Engineer: The target is the flagellar motor switch protein FliN from Alphaproteobacteria.

Target sequence: MPQSPFTQVPIEITISVGKARPMVRDLLRMQPDAVMALDSRVDDPVELYVGDKLIARGELTEMQGDQAGQLGVRLTEVIDLQSGL

Starting minibinder: SRRKKALKELLEHLRKSGKLMFLLFSSNGGEEGEKKAEEAFEIRRDLLENAESYSDEEIIERLKEMRKLALNKNAANFVDGLIKGFKKALAAQ

Analyst: All structures and binding effects here are computed by a model, not measured.

Engineer: The first variant makes H13->F, L23->I, S27->A and N77->R in the binder. H13 rests on target F6, and L23 on target V50, K53 and I55. S27 grazes the target's V50 to K53 stretch, and N77 its V9 and P10. What happens?

Analyst: The set is predicted to boost binding and becomes the baseline, the design that further substitutions build on. F13 covers target F6 and T7, I23 and A27 keep the same partners, and R77 also brushes target E12. Elsewhere, binder F86 meets target F6, and binder G18 forms a backbone hydrogen bond with target S83. Better aromatic packing around F6 may contribute.

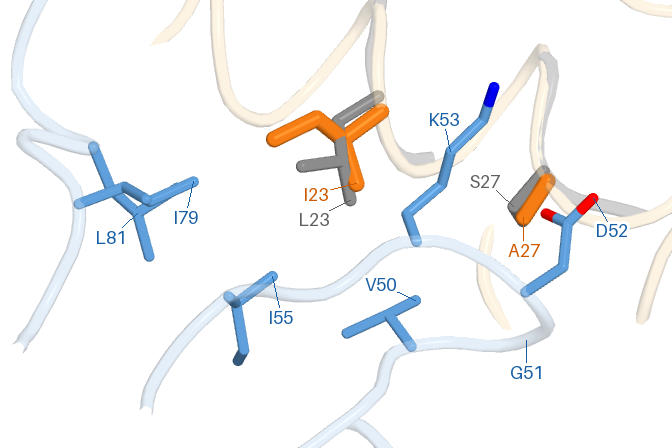
L23->I and S27->A beside target V50, K53 and I55, with old side chains gray, new ones orange and target residues blue. Each close-up shows one of several predicted models, with close polar atoms joined by dashes; only those that persist from model to model count as bonds in the text.

Engineer: What about E9->M, G18->H and L24->Y in helix 1? E9 skims target P5 and F6, G18 has that bond to target S83, and L24 lies against target I11.

Analyst: They are predicted to diminish binding sharply, so the baseline stays. No reliable bound arrangement emerges, which leaves no contacts to explain the loss.

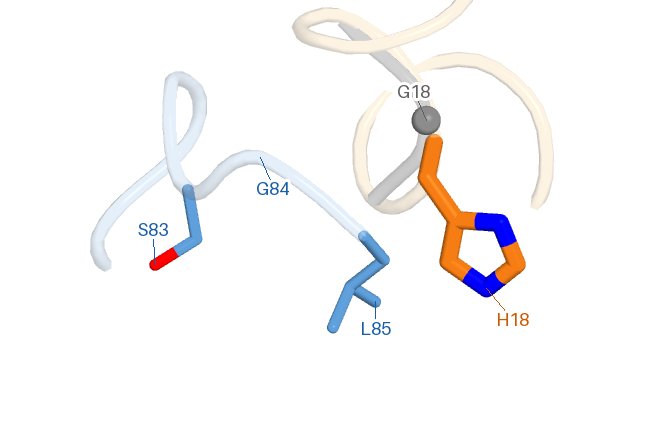
G18->H near target S83, G84 and L85.

Engineer: And K19->R with A89->L? K19 bonds to the backbone of target S83 and leans on S83 and L85. A89, in helix 4, just reaches target P5.

Analyst: A boost in binding is predicted, and both are kept. L89 packs against target P5 and F6, while R19 shifts to target L81, whose backbone now bonds with binder L20. The binder's G18 bond and F86 contact drop out. Leucine plausibly fills nonpolar space that alanine leaves open, though either substitution could be responsible.

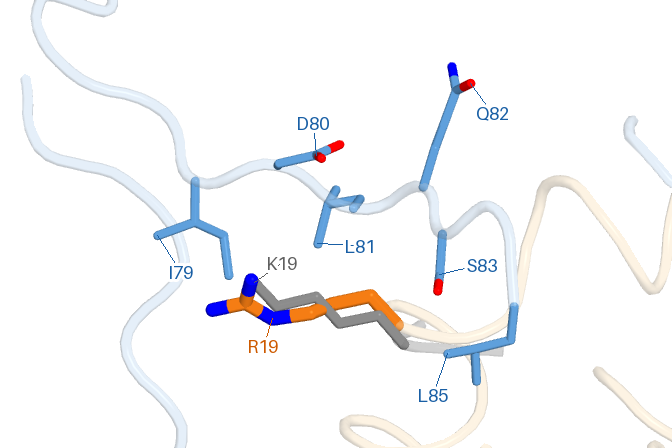
K19->R with target L81, S83 and L85.

Engineer: Next come R15->Q, K16->H and N28->W. The first two lightly touch the target's C-terminal tail. N28, in a loop, sits on target G51 and hydrogen-bonds with target D52 through both backbone and side chain.

Analyst: This variant is predicted to diminish binding and is set aside. Q15 and H16 remain peripheral, and the binder's G18 and F86 contacts return. W28 lies on target G51 and D52 and keeps its backbone bond, but the side-chain bond is gone, which may be the cost.

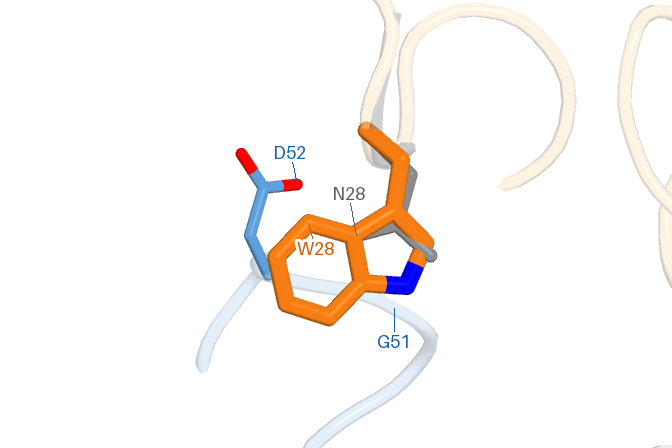
N28->W beside target G51 and D52.

Engineer: How do K16->E and E38->K fare? K16 grazes target L81 to S83, and E38, in helix 2, has no lasting target contact.

Analyst: Predicted binding is essentially unchanged, so neither is adopted. E16 settles against target M1, and K38 finds no partner. Both charge reversals probably lie too far out to matter much.

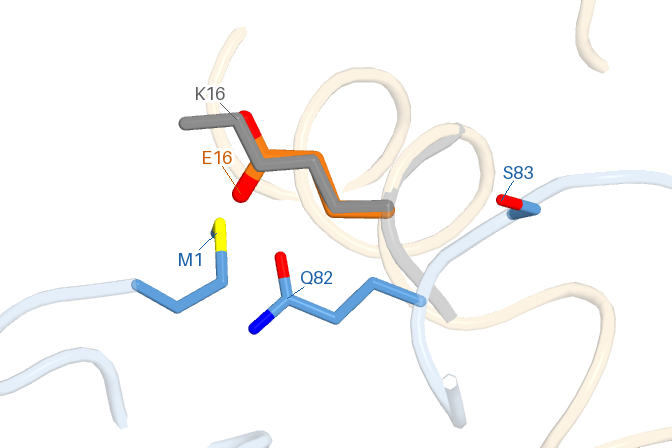
K16->E with target M1, Q82 and S83.

Engineer: Take K16->G, S17->W, S26->R and N28->S. K16 and S17 skim the target's tail, S26 brushes its K53, and N28 holds its G51 and D52.

Analyst: Binding is predicted to diminish greatly, and the baseline stands. The binder cannot be placed with confidence, so the cause remains open.

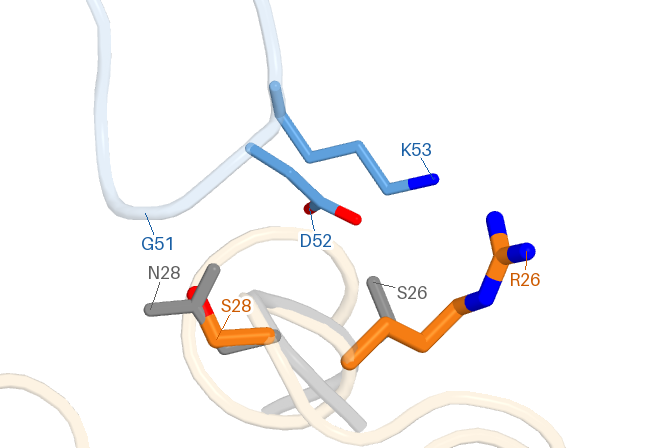
N28->S and S26->R near target G51, D52 and K53.

Engineer: What of F41->M, R44->A and L63->F? In helix 2, F41 presses on target L85 and R44 only grazes it. L63, in helix 3, makes no steady target contact.

Analyst: Together they are predicted to boost binding, giving a new baseline. M41 keeps the packing on target L85, A44 touches it lightly, and F63 stays out of contact. Binder L48 now reaches L85 too, and the G18 and F86 contacts return, although binder L20 stops packing against target L81. Removing the long arginine may let the target's last leucine nestle against helix 2.

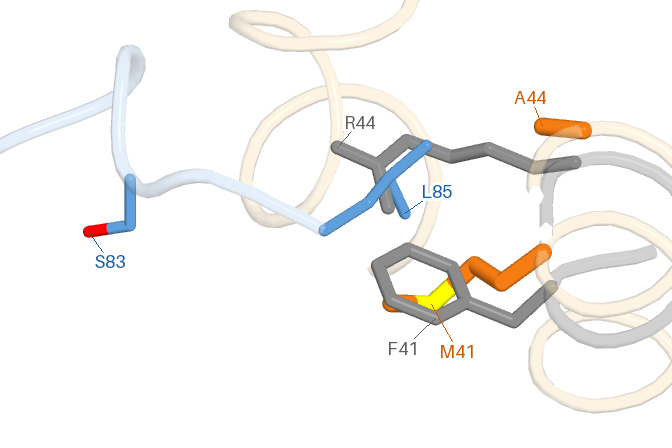
R44->A and F41->M with target S83 and L85.

Engineer: Now E12->K, G18->S, L82->F and L89->A. Binder E12 has no regular partner, and G18 bonds to target S83. L82 and L89 both contact target F6, with L89 also covering P5.

Analyst: These are predicted to diminish binding severely and are dropped. K12 grazes target M1, S18 bonds to target S83 and meets L85, and F82 stays on target F6. However, A89 loses contact, binder F86 leaves F6, and binder I23 leaves target V50 and I55. New contacts along the target's tail apparently cannot replace that hydrophobic packing.

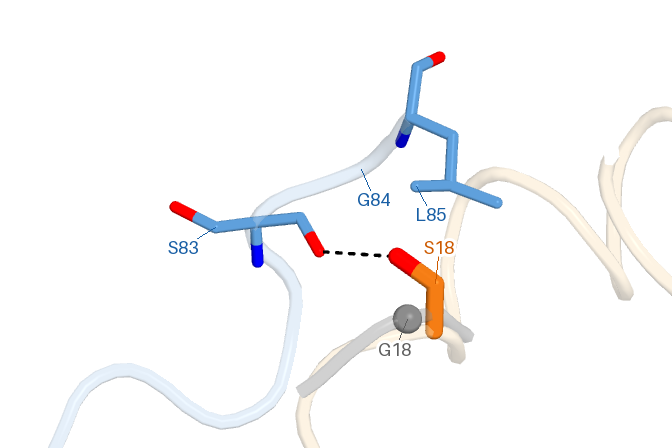
G18->S beside target S83, G84 and L85.

Engineer: Suppose S26->T comes with two reversions, A44->R and R77->N. The present contacts are all light: S26 with target K53, A44 with target L85, and R77 with target V9, P10 and E12.

Analyst: The prediction is diminished binding, so the baseline holds. T26 and R44 keep those light contacts, while N77 no longer reaches target E12. Binder L48 loses target L85, and binder I23 loses target V50 and I55. This fits arginine obstructing position 44, and perhaps offering a useful charge at 77.

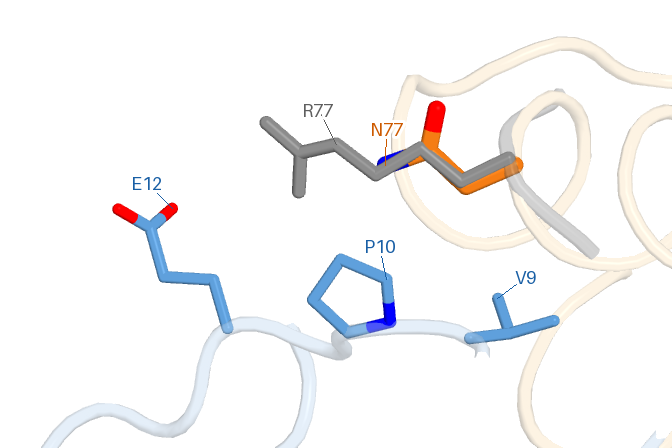
R77->N near target V9, P10 and E12.

Engineer: And E42->A with F86->Y? E42, in helix 2, has no stable target contact, while F86, in helix 4, sits against target F6.

Analyst: The pair is predicted to boost binding and joins the baseline. Y86 stays on target F6, and A42 has no partner. Binder K16 gains a backbone bond with target S83, the backbone of binder R19 changes how it bonds to S83, and binder A44 closes onto target L85. The benefit may be indirect, since contacts at the substituted positions don't explain it.

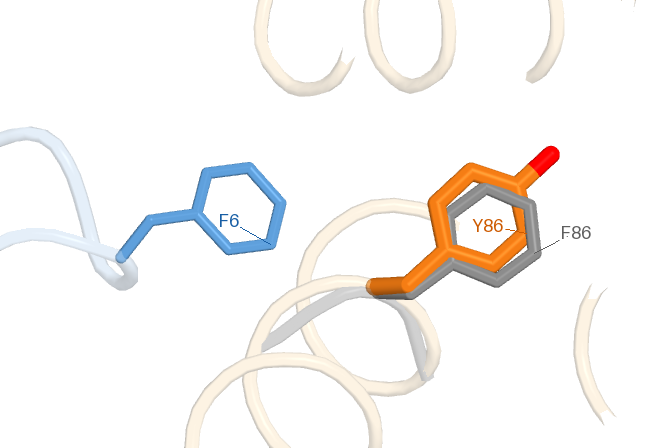
F86->Y beside target F6.

Engineer: Consider L10->F, N28->S and A44->I. L10 touches target F6, N28 grips target G51 and D52, and A44 rests on target L85.

Analyst: Predicted binding diminishes steeply, and none is kept. F10 still meets target F6. S28 retains both bonds to target D52 but loses G51, and I44 hardly reaches target L85. Binder K16, G18 and R19 all lose their bonds to target S83, suggesting that a branched residue at 44 may displace the tail.

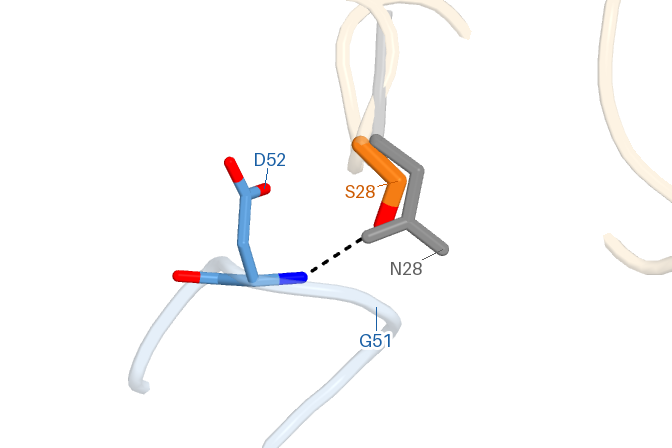
N28->S with target G51 and D52.

Engineer: What do G18->T and N74->L do? G18 pairs with the backbone of target S83. N74, in helix 4, lies on target I11 and hydrogen-bonds to the backbone of target E12.

Analyst: They are predicted to diminish binding by a wide margin, leaving the baseline in place. T18 bonds to target S83 and touches L85, but binder K16 and R19 release S83. L74 merely skims target I11 and V50. Leucine's side chain cannot hydrogen-bond, and threonine may disturb the tail's fit, so either could hurt.

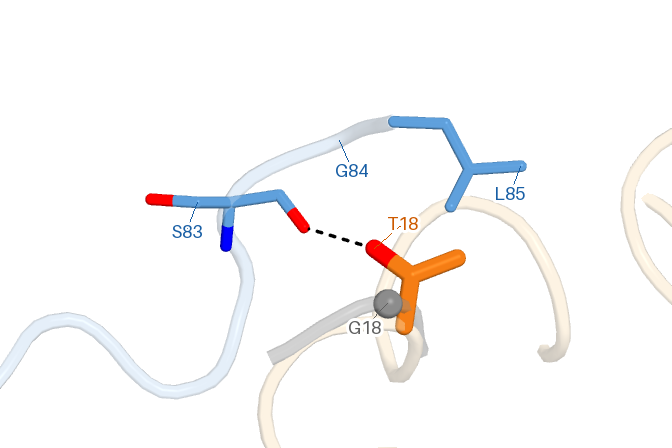
G18->T near target S83, G84 and L85.

Engineer: Then L20->V, E34->I and F78->W? L20 shares a backbone bond with target L81, E34 brushes target K53, and F78 brushes target V9.

Analyst: This combination is predicted to diminish binding and is not retained. V20 contacts target L81 without the bond, I34 loses touch, and W78 remains marginal. Binder K16, A27 and A44 also lose their holds on target S83, V50 and L85, respectively. Valine suits helices less well than leucine and might shift the backbone pairing.

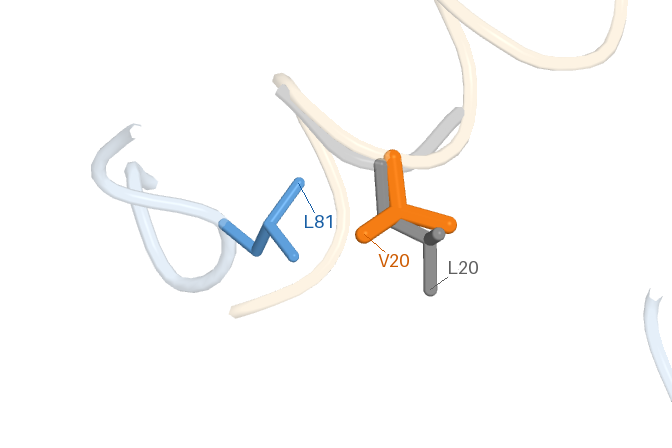
L20->V beside target L81.

Engineer: How about A44->F and G85->M? A44 sits against target L85, and binder G85, in helix 4, grazes target P5 and F6.

Analyst: Strongly diminished binding is predicted, so both are discarded. M85 does pack against target P5 and F6, but F44 scarcely touches target L85. Binder R45 loses its bond to that residue's backbone, and binder K16 loses target S83. Bulk at 44 again seems to unsettle the tail, though methionine may share the blame.

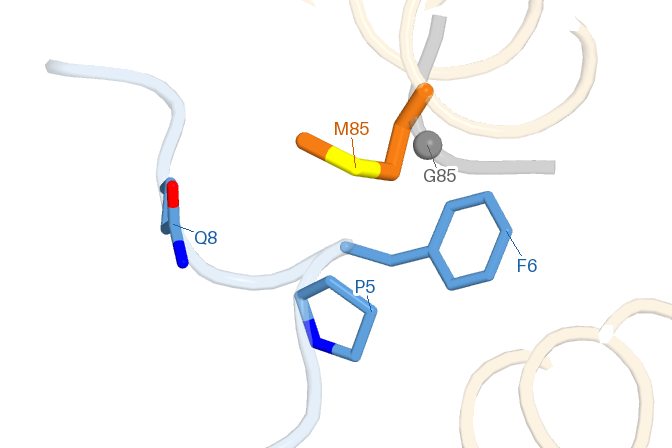
G85->M with target P5, F6 and Q8.

Engineer: Next are L10->I, L20->I, L24->F and N28->T. On the target, L10 contacts F6, L20 bonds to L81, L24 covers I11, and N28 engages G51 and D52.

Analyst: The variant is predicted to diminish binding heavily and goes no further. I10 keeps target F6 and F24 adds target V50, but binder Y86 and A27 lose those respective partners. I20 and T28 still pack, yet each gives up a hydrogen bond to the target's backbone. Those missing bonds are plausible contributors.

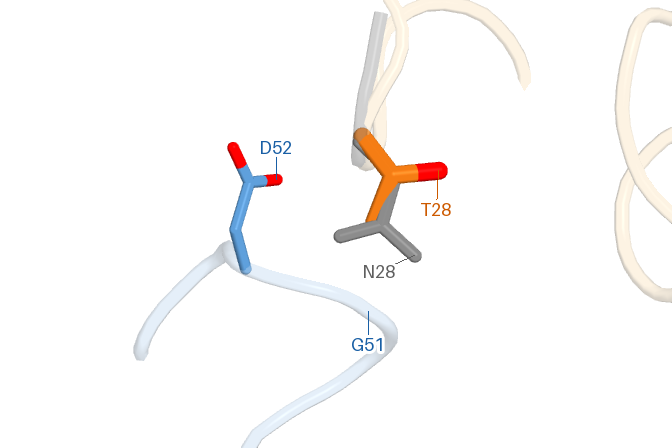
N28->T near target G51 and D52.

Engineer: What follows from E9->I and L89->G? E9 skims the target's N-terminal residues, while L89 covers its P5 and F6.

Analyst: Binding is predicted to diminish, so the baseline is unchanged. I9 gains packing with target F6, but G89 makes no lasting contact. Glycine removes the nonpolar side chain and tends to loosen helices, which probably outweighs the gain.

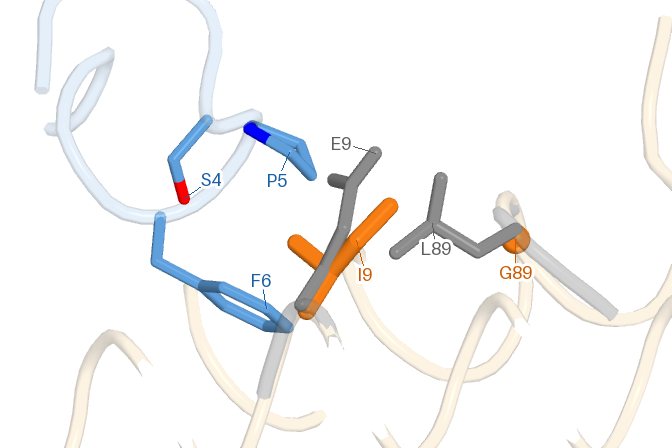
E9->I and L89->G with target S4, P5 and F6.

Engineer: And L10->F, I23->M and L82->Q? L10 and L82 both lie against target F6, and I23 against target V50, K53 and I55.

Analyst: These are predicted to diminish binding substantially and are left out. F10 and Q82 still contact target F6, and the glutamine bonds to its backbone. M23 trades target V50 for I79 and L81, and binder A27 also loses V50. Uncovering V50 or putting a polar group beside F6 could account for the result.

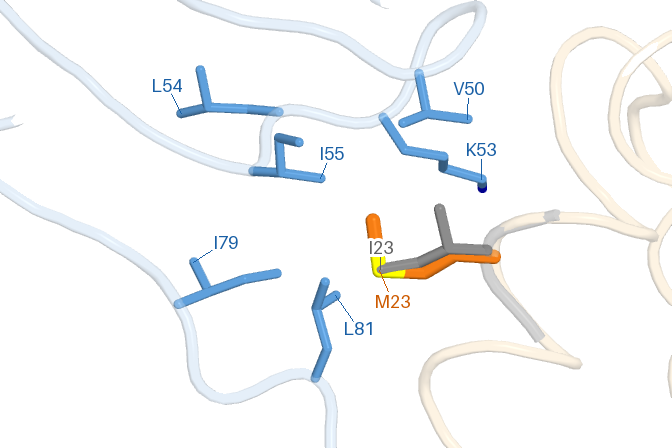
I23->M among target V50, K53, I55, I79 and L81.

Engineer: What about L24->Y, A44->Y and R77->H? L24 rests on target I11, A44 on target L85, and R77 lightly touches target V9, P10 and E12.

Analyst: The model predicts greatly diminished binding, and the baseline remains. There is no trustworthy complex to inspect. That is true of both variants carrying Y24, hinting that tyrosine fits poorly there, although neither isolates it.

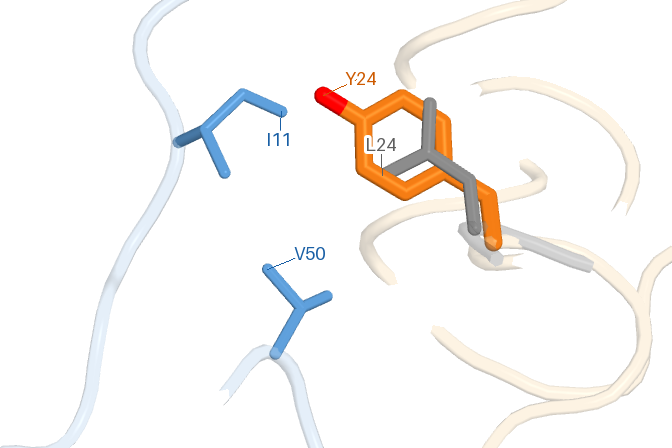
L24->Y beside target I11 and V50.

Engineer: Now A44->V, N74->H and R77->V. A44 contacts target L85, N74 holds target I11 and the E12 backbone, and R77 grazes target V9, P10 and E12.

Analyst: They are predicted to diminish binding sharply and are not carried forward. V44 keeps target L85, though binder R45 loses its bond there. H74 moves to target V50, and V77 no longer reaches target E12. Binder K73 gains a salt bridge with E12, which apparently cannot offset the lost contacts.

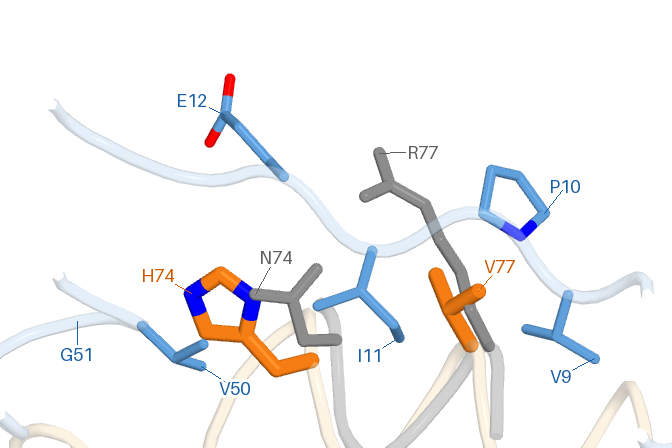
N74->H and R77->V with target V9, P10, I11, E12 and V50.

Engineer: Which design comes out best overall?

Analyst: The baseline carrying H13->F, K19->R, L23->I, S27->A, F41->M, E42->A, R44->A, L63->F, N77->R, F86->Y and A89->L. It is predicted to bind far better than the start, with a confidently modelled interface.

Its sequence: SRRKKALKELLEFLRKSGRLMFILFSANGGEEGEKKAEEAMAIARDLLENAESYSDEEIIERFKEMRKLALNKNAARFVDGLIKGYKKLLAAQ

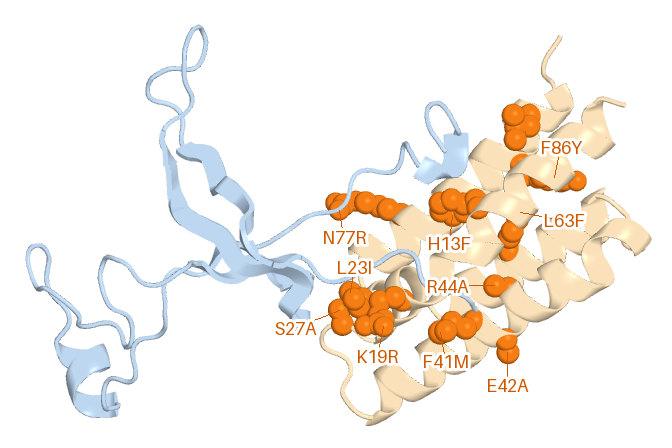
The final complex, with the target pale blue, the binder pale orange and side chains that differ from the start as orange spheres.

Engineer: So what does this target want from a binder?

Analyst: The substitutions come in groups, so preferences at single positions are inferences. The predictions favor a hydrophobic enclosure for target F6, built from binder leucines at 10, 82 and 89 and aromatic rings at 13 and 86. They also favor compact nonpolar side chains nearby: binder I23 on target V50, K53 and I55, A27 on target V50, and L24 on target I11.

Asparagine is preferred at binder 28 and 74, where it combines packing with a hydrogen bond to the backbone of target D52 or E12. Along the target's tail, L81 and S83 pair with the backbone of binder residues 16 and 18 to 20, with glycine favored at 18 and leucine at 20. Target L85 rests among binder M41, A44, R45 and L48.

In the binder, the predictions argue against anything larger than alanine at 44, aromatics at 10 or 24, shrinking L89, and replacing G18, N28, N74 or L82. Extra contacts repeatedly fail to compensate when established packing and hydrogen bonds are lost.